The problem at this site is mixed chemistry in a small space. The target offers a strip of greasy side chains along a helix, bordered by acidic ones and a short polar loop. A binder has to cover the grease without burying charge badly, and still satisfy the polar rim. The target is an acyl carrier protein from an unclassified Acidobacteriota, one of the small proteins that carry growing acyl chains. The binder is an antibody Fv. Both structures and binding effects here are computed, not observed.

Target, acyl carrier protein: MSLEEKVIEAVAKVAKRKTGEVRLESSFDDLGMDSLDRVCLLFELEQAFDISIPETEAQGIQTVQDIITRLGPHLAPQGGAGRSS

Starting Fv, heavy chain (HC) then light chain (LC): VH: DVQLQESGPSLVKPSQTLSLTCSVTGDSISGDLWSWIRKFPGNRLEYMGYVLSPDVIYYNPSLKSRISITRDTSKNQYYLDLNSVTTEDTATYYCANLIRDYWGQGTLVTVSA VL: DIVLTQSPATLSVTPGNSVSLSCRASQSVDGYLHWYQQKSHESPRLLIKAASTRLSGIPSRFSGSGSGTDFTLSINSVETEDFGMYFCQQSAQLPLTFGGGTKLEIK

Numbering runs sequentially along each chain, so it can differ from standard antibody schemes. In the starting model, HC L33 and Y50 cover target L36 and V39, with L33 also reaching C40. HC L52 and S53 sit against F43, and HC L98 and I99 against L36. On the light chain, Y32 and S91 handle the polar rim around D29, D34 and S35, L96 adds to the cover on L36, and D30 lies near the like-charged D29.

Round 1 makes the edit I99P in HC CDR-H3. The isoleucine rests against target L36. I99P vs. the current lead (binding): predicted advantage to the variant. P99 becomes part of the lead. It still rests against L36, so the contacts don't explain the gain.

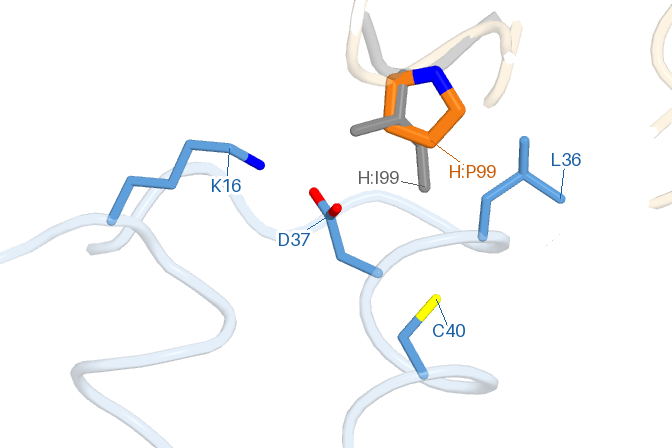
HC I99P beside target K16, L36, D37 and C40, with the old side chain gray, the new one orange and the target blue. The close-ups each come from a single predicted structure, whose polar contacts are dashed; the text follows the consensus of the predictions, so the two can differ.

Round 2 makes the edit Y50E in HC CDR-H2. The tyrosine lies over target L36 and V39. Introducing Y50E is predicted to lower binding to the target sharply, so the lead stands. E50 keeps only a faint touch on L36, and LC Y32 loses its contact with G32. The likely reason is that a short, charged side chain replaces a broad aromatic one on a greasy surface.

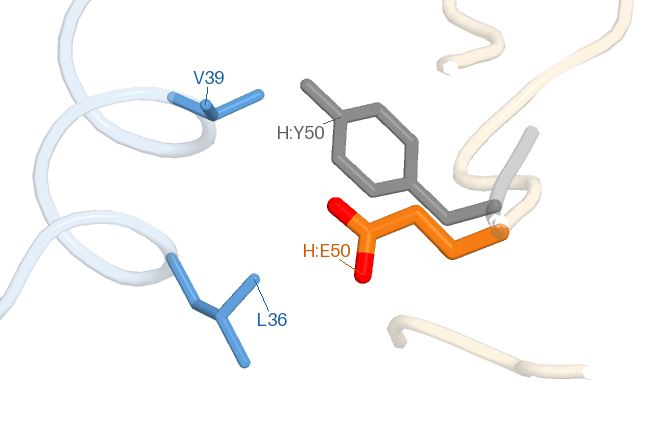
HC Y50E facing target L36 and V39.

Round 3 pairs HC P99L with LC Q93N. P99 rests against target L36; Q93, in CDR-L3, only grazes S35. When you put P99L and Q93N into the binder, predicted affinity for the target falls, and neither is kept. L99 still covers L36 and N93 still grazes S35, so the contacts don't explain the loss or say which edit causes it.

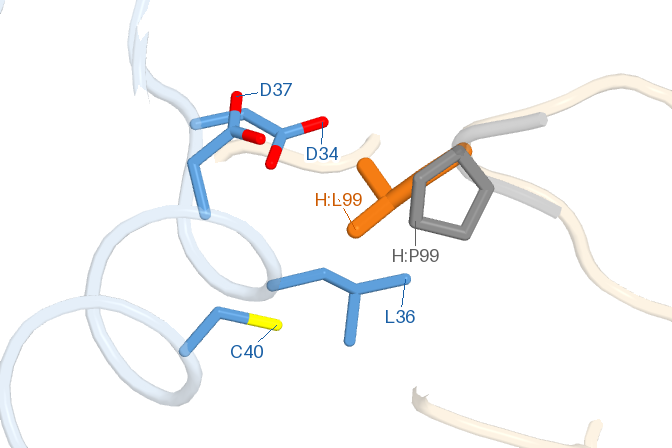
HC P99L near target D34, L36, D37 and C40.

Round 4 makes the edit L94A in LC CDR-L3. The leucine makes light contact with target S35 and L36. L94A vs. the current lead (binding): predicted advantage to the current lead, which is unchanged. A94 has no lasting contact with the target. The smaller side chain probably gives up some greasy cover at the edge of L36.

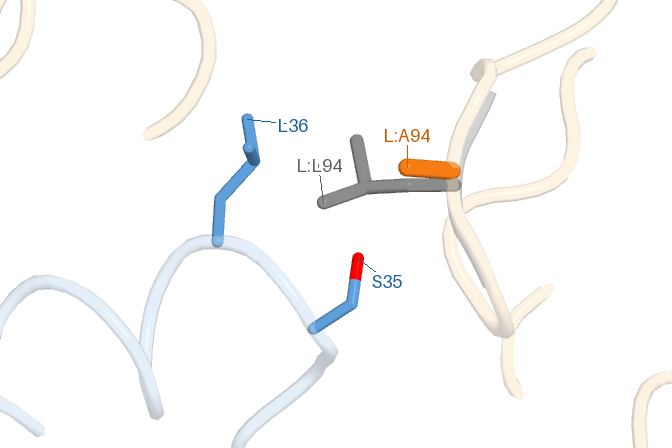
LC L94A near target S35 and L36.

Round 5 combines HC L52F, HC L98S and LC Y32R. L52 sits against target V39 and F43, and L98 against L36. Y32 hydrogen-bonds to D29, R38 and the backbone of M33, and lies against D29, G32, M33 and D34. Introducing the three edits is predicted to lower binding to the target by a wide margin; all are dropped. The model gives no trustworthy placement for the new side chains, so the cause can't be assigned to any one of them.

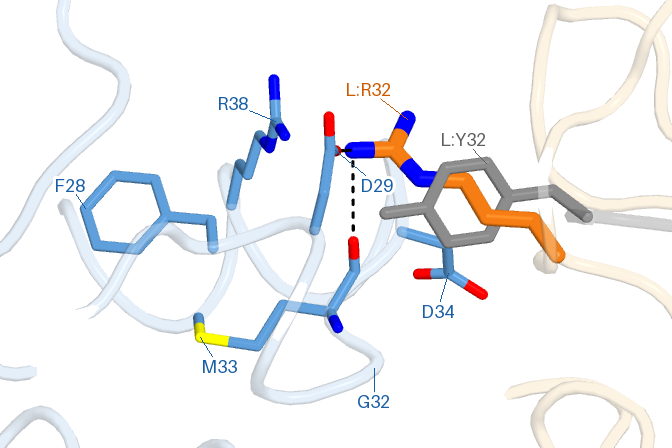
LC Y32R among target F28, D29, G32, M33, D34 and R38.

Round 6 pairs D55R with V56I, both in HC CDR-H2. D55 has no lasting contact with the target, while V56 lightly touches V39 and F43. When you put D55R and V56I into the binder, predicted affinity for the target rises, and both join the lead. I56 now sits firmly against F43, and R55 brushes E46 and S52. The larger greasy side chain and the positive charge near E46 may each help, but the round doesn't separate them.

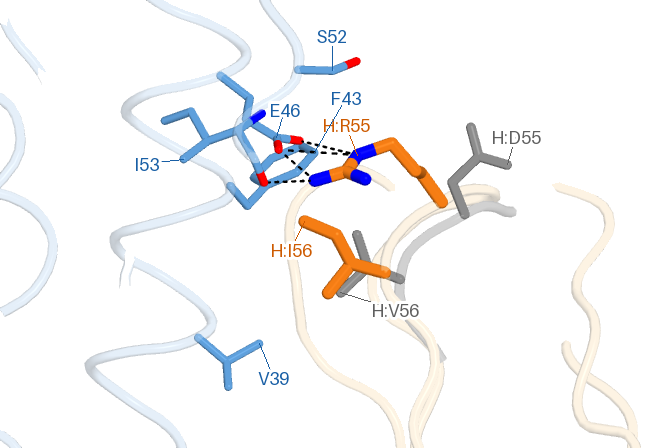
HC D55R and V56I near target V39, F43, E46, S52 and I53.

Round 7 pairs HC G31V with LC S91L. G31, in CDR-H1, grazes target F43. S91 hydrogen-bonds to D34 and lies against it, and its backbone bonds to the backbone of S35. G31V and S91L vs. the current lead (binding): predicted advantage to the current lead, which stands. V31 loses its touch on F43. L91 keeps the backbone bond to S35 and the contact with D34 but loses the hydrogen bond there, a plausible cost, since leucine's side chain can't form one. HC L98 settles more fully on L36. The two edits remain entangled.

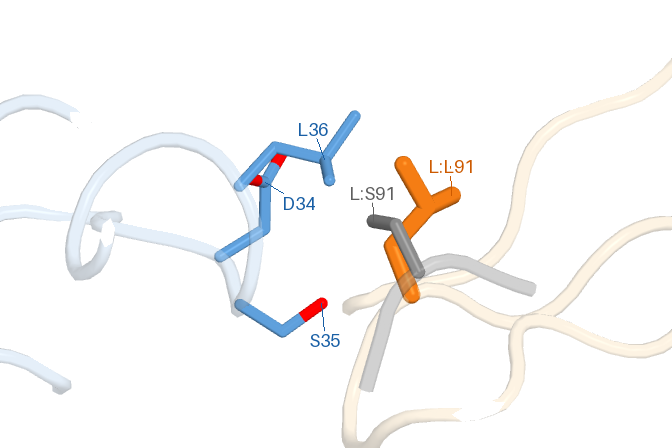
LC S91L beside target D34, S35 and L36.

Round 8 pairs HC L98I with LC Q93E. In the current lead L98 only skims target L36, and Q93 skims S35. Introducing L98I and Q93E is predicted to leave binding to the target about intact, and the lead is not updated. I98 makes fuller contact with L36, while E93 touches S35 as lightly as before. Isoleucine and leucine are similar in size and greasiness, which may be why so little changes.

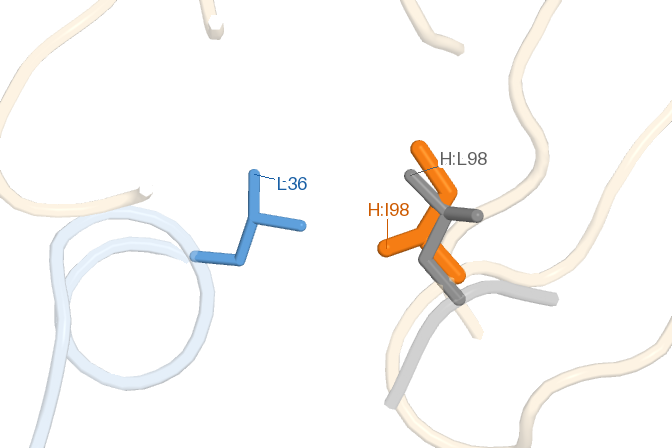
HC L98I next to target L36.

Round 9 makes the edit S30A in HC CDR-H1. S30 has no lasting contact with the target. When you put S30A into the binder, predicted affinity for the target holds, and the lead keeps its serine. A30 has no lasting contact either, which fits a position away from the interface.

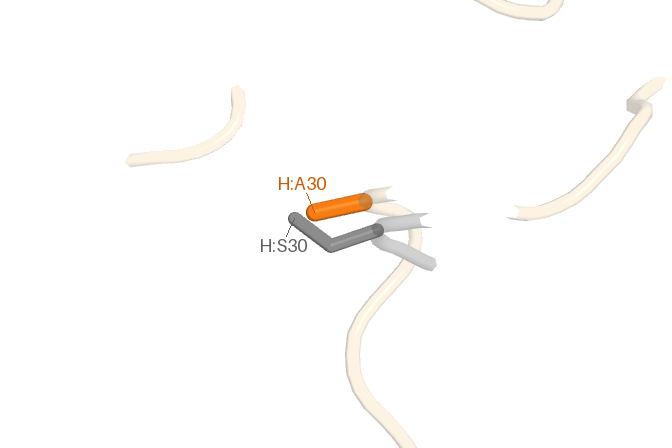
HC S30A, with no target residue close enough to draw.

Round 10 makes the edit G31E in HC CDR-H1. The glycine grazes target F43. G31E vs. the current lead (binding): a predicted tie, and G31 stays. E31 makes real contact with F43, but the acid gains no polar partner in the modelled contacts, which may be why the added touch brings no benefit.

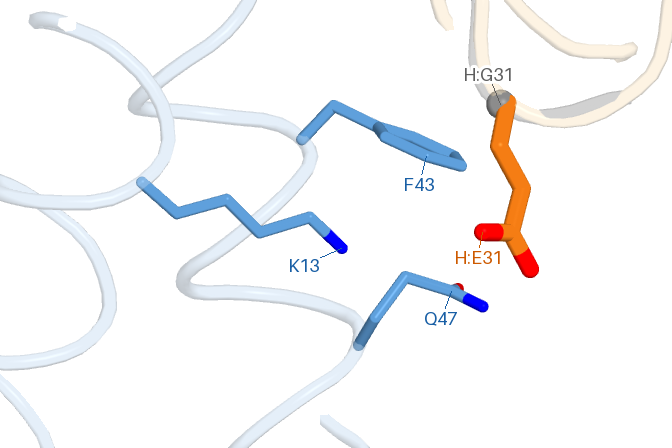
HC G31E near target K13, F43 and Q47.

Round 11 pairs HC Y50R with LC Y32M. Y50 covers target L36 and V39. Y32 hydrogen-bonds to D29, R38 and the backbone of M33, and lies against G32, M33 and D34. Introducing Y50R and Y32M is predicted to lower binding to the target heavily; the lead stands. Neither new side chain can be placed with confidence. Arginine puts charge over greasy residues and methionine lacks tyrosine's hydroxyl, so either edit could contribute.

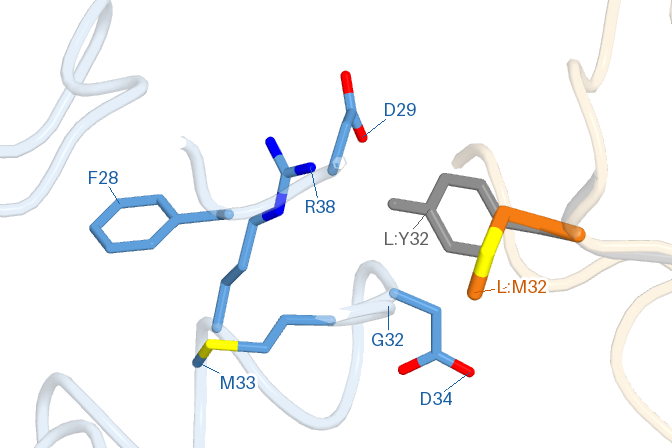
LC Y32M laid onto the earlier design's pose, near target F28, D29, G32, M33, D34 and R38.

Round 12 pairs HC S53I with LC Y32K. S53 sits against target F43, and Y32 holds the same polar network as in round 11. When you put S53I and Y32K into the binder, predicted affinity for the target falls, and neither is adopted. I53 still covers F43. K32 forms a salt bridge with D29 and keeps the bond to the M33 backbone, but it sits near the like-charged R38 and loses contact with G32. That repulsion may offset the salt bridge, though S53I is not ruled out as the cause. Elsewhere, HC L98 gains contact with L36, and LC K49 ends up near target K16, another like-charge pair.

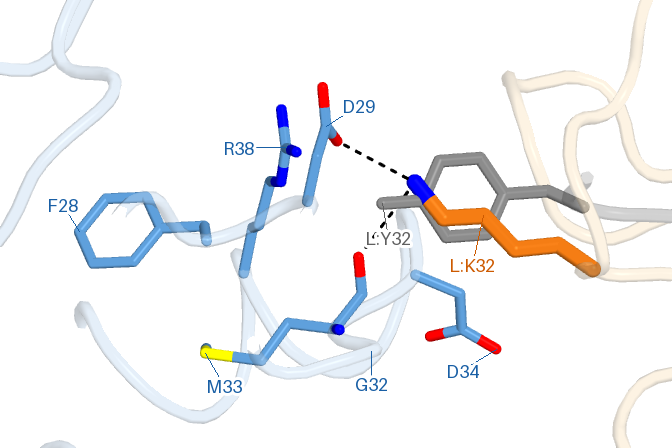
LC Y32K among target F28, D29, G32, M33, D34 and R38.

Round 13 combines G31S, L33R and L52I, all in HC. G31 grazes target F43, L33 covers L36, V39 and C40, and L52 covers V39 and F43. G31S, L33R and L52I vs. the current lead (binding): a large predicted advantage to the current lead, which is kept. None of the new side chains has a dependable position. Charge from R33 on the greasy strip is a likely contributor, but the round doesn't isolate it.

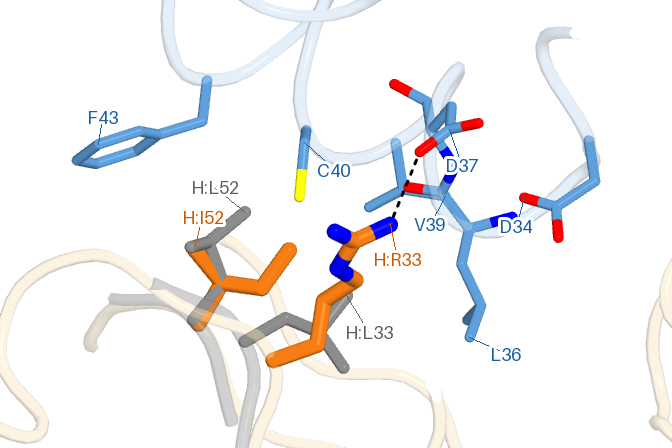
HC L33R and L52I near target D34, L36, D37, V39, C40 and F43.

Round 14 combines HC L98I, HC P99Q and LC D30N. L98 skims target L36, P99 rests against L36, and D30 sits near the like-charged D29. Introducing the three edits is predicted to raise binding to the target, and all three enter the lead. I98 now sits firmly on L36. Q99 keeps its contact there and adds a hydrogen bond to D37. N30 touches D29 lightly without the charge clash. Each change is chemically sensible, but the gain belongs to the set.

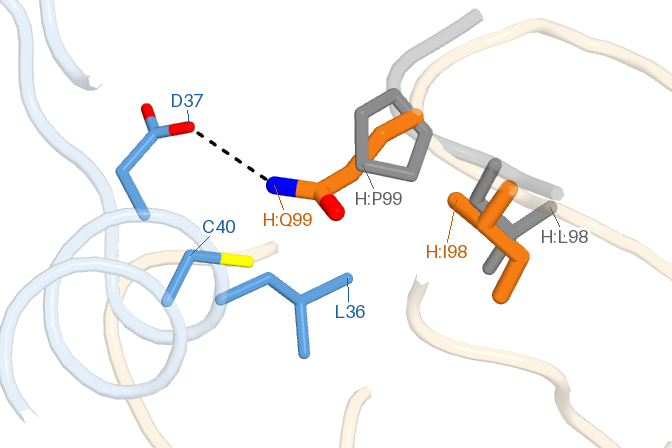
HC L98I and P99Q near target L36, D37 and C40.

Round 15 makes the edit L94F in LC CDR-L3. The leucine lightly touches target S35, L36 and V39. When you put L94F into the binder, predicted affinity for the target holds, and L94 remains. F94 presses more fully on all three residues, but HC Y50 loses its contact with L36. The gain and the loss may cancel.

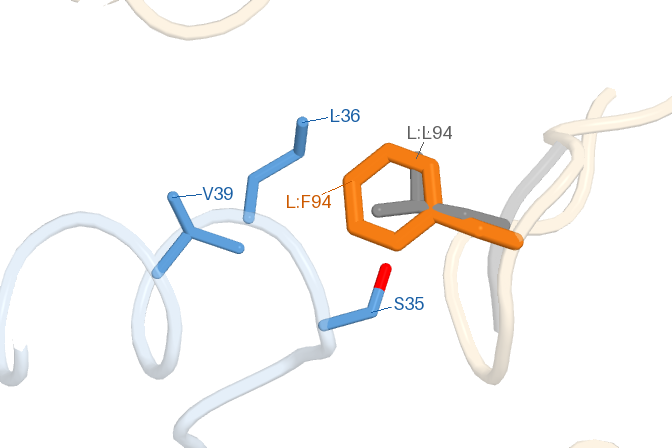
LC L94F near target S35, L36 and V39.

Round 16 pairs HC S53R with LC N30Y. S53 sits against target F43, and N30 lightly touches D29. S53R and N30Y vs. the current lead (binding): predicted advantage to the current lead, so both edits are dropped. R53 keeps F43 and adds a hydrogen bond to Q47, while Y30 loses its touch on D29. That small loss hardly accounts for the result, and the edits can't be told apart.

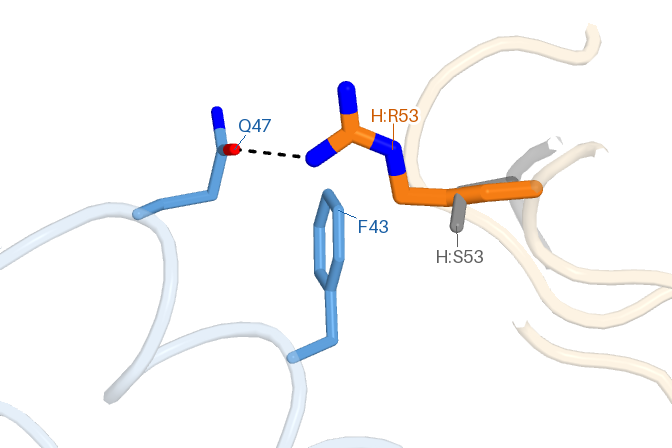
HC S53R near target F43 and Q47.

Round 17 makes the edit L52G in HC CDR-H2. The leucine covers target V39 and F43. Introducing L52G is predicted to lower binding to the target, and L52 stays. G52 keeps only a faint touch on F43. Glycine has no side chain to cover this greasy surface, which likely explains the loss.

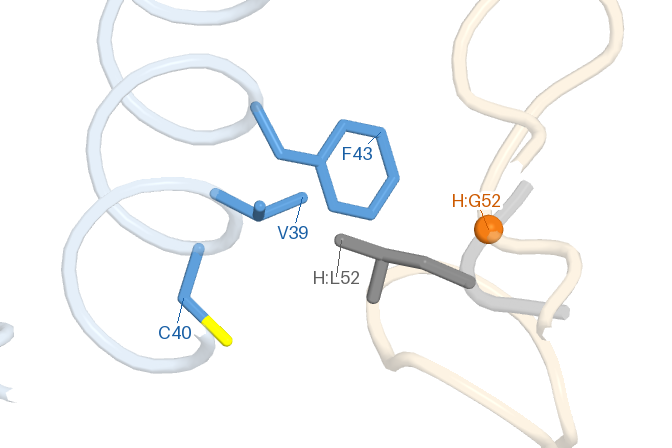
HC L52G near target V39, C40 and F43.

Round 18 pairs S30A with D101N, both in HC. Neither S30 nor D101, in CDR-H3, has lasting contact with the target. When you put S30A and D101N into the binder, predicted affinity for the target holds, and the lead is unchanged. The new side chains stay clear of the target too. LC N30 gains a hydrogen bond to D29, with no visible benefit overall.

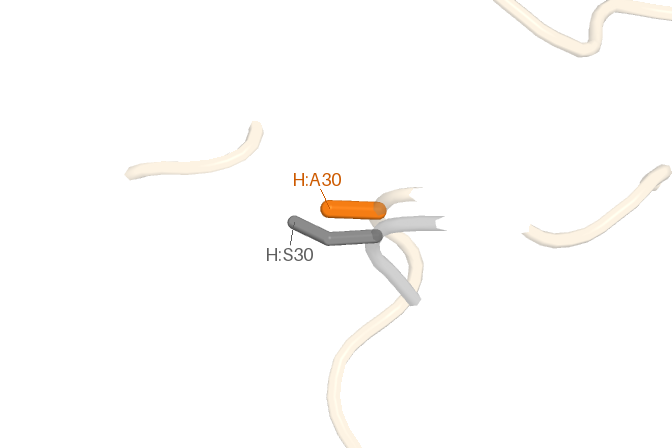
HC S30A, with no target residue close enough to draw.

The best design overall is therefore the lead set in round 14. It differs from the start by HC D55R, V56I, L98I and I99Q, and LC D30N, and its predicted binding is far better than the start's.

Best design, heavy chain then light chain: VH: DVQLQESGPSLVKPSQTLSLTCSVTGDSISGDLWSWIRKFPGNRLEYMGYVLSPRIIYYNPSLKSRISITRDTSKNQYYLDLNSVTTEDTATYYCANIQRDYWGQGTLVTVSA VL: DIVLTQSPATLSVTPGNSVSLSCRASQSVNGYLHWYQQKSHESPRLLIKAASTRLSGIPSRFSGSGSGTDFTLSINSVETEDFGMYFCQQSAQLPLTFGGGTKLEIK

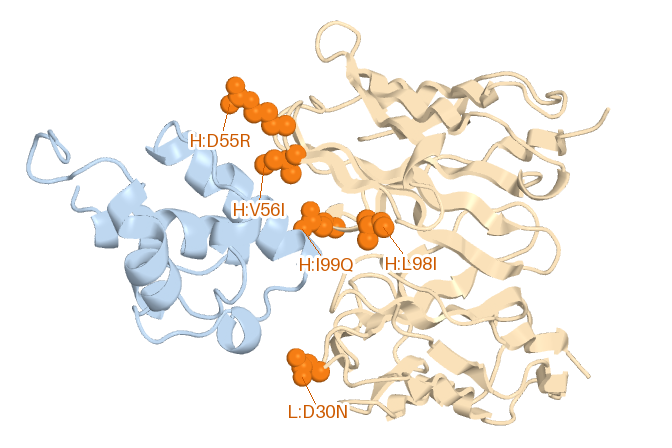
The whole complex, with the target pale blue, the binder pale orange and the side chains that differ from the start as orange spheres.

What this target wants, as far as the predictions go, is a greasy heavy-chain face with a polar light-chain edge. HC L33, Y50 and L52 cover L36, V39, C40 and F43. The predictions favor keeping Y50 aromatic and L52 a full-sized greasy side chain: Y50E and L52G each lose ground alone. Arginine at 33 or 50 also appears only in losing rounds, though always with other edits. HC I56 extends the cover to L42 and F43, and I98 sits on L36; both arrive in winning sets, without separate proof.

At HC 99, proline beats isoleucine on its own, and glutamine, which can reach D37, does well as part of a set. On the light chain, Y32 serves D29 and the M33 loop. Arginine, methionine and lysine there all come with losses, never tested alone. S91 is worth keeping for D34 and S35, with similar doubt. At LC 94, leucine is favored over alanine, while phenylalanine adds nothing. Near D29, a neutral asparagine at LC 30 looks a sensible alternative to another acid.

The main things to avoid are charge over the L36 and V39 strip, and lost bulk beneath L52. HC S30 tolerates alanine, so it offers little leverage. A new contact is not a gain in itself: G31E and L94F both add touch without raising predicted affinity.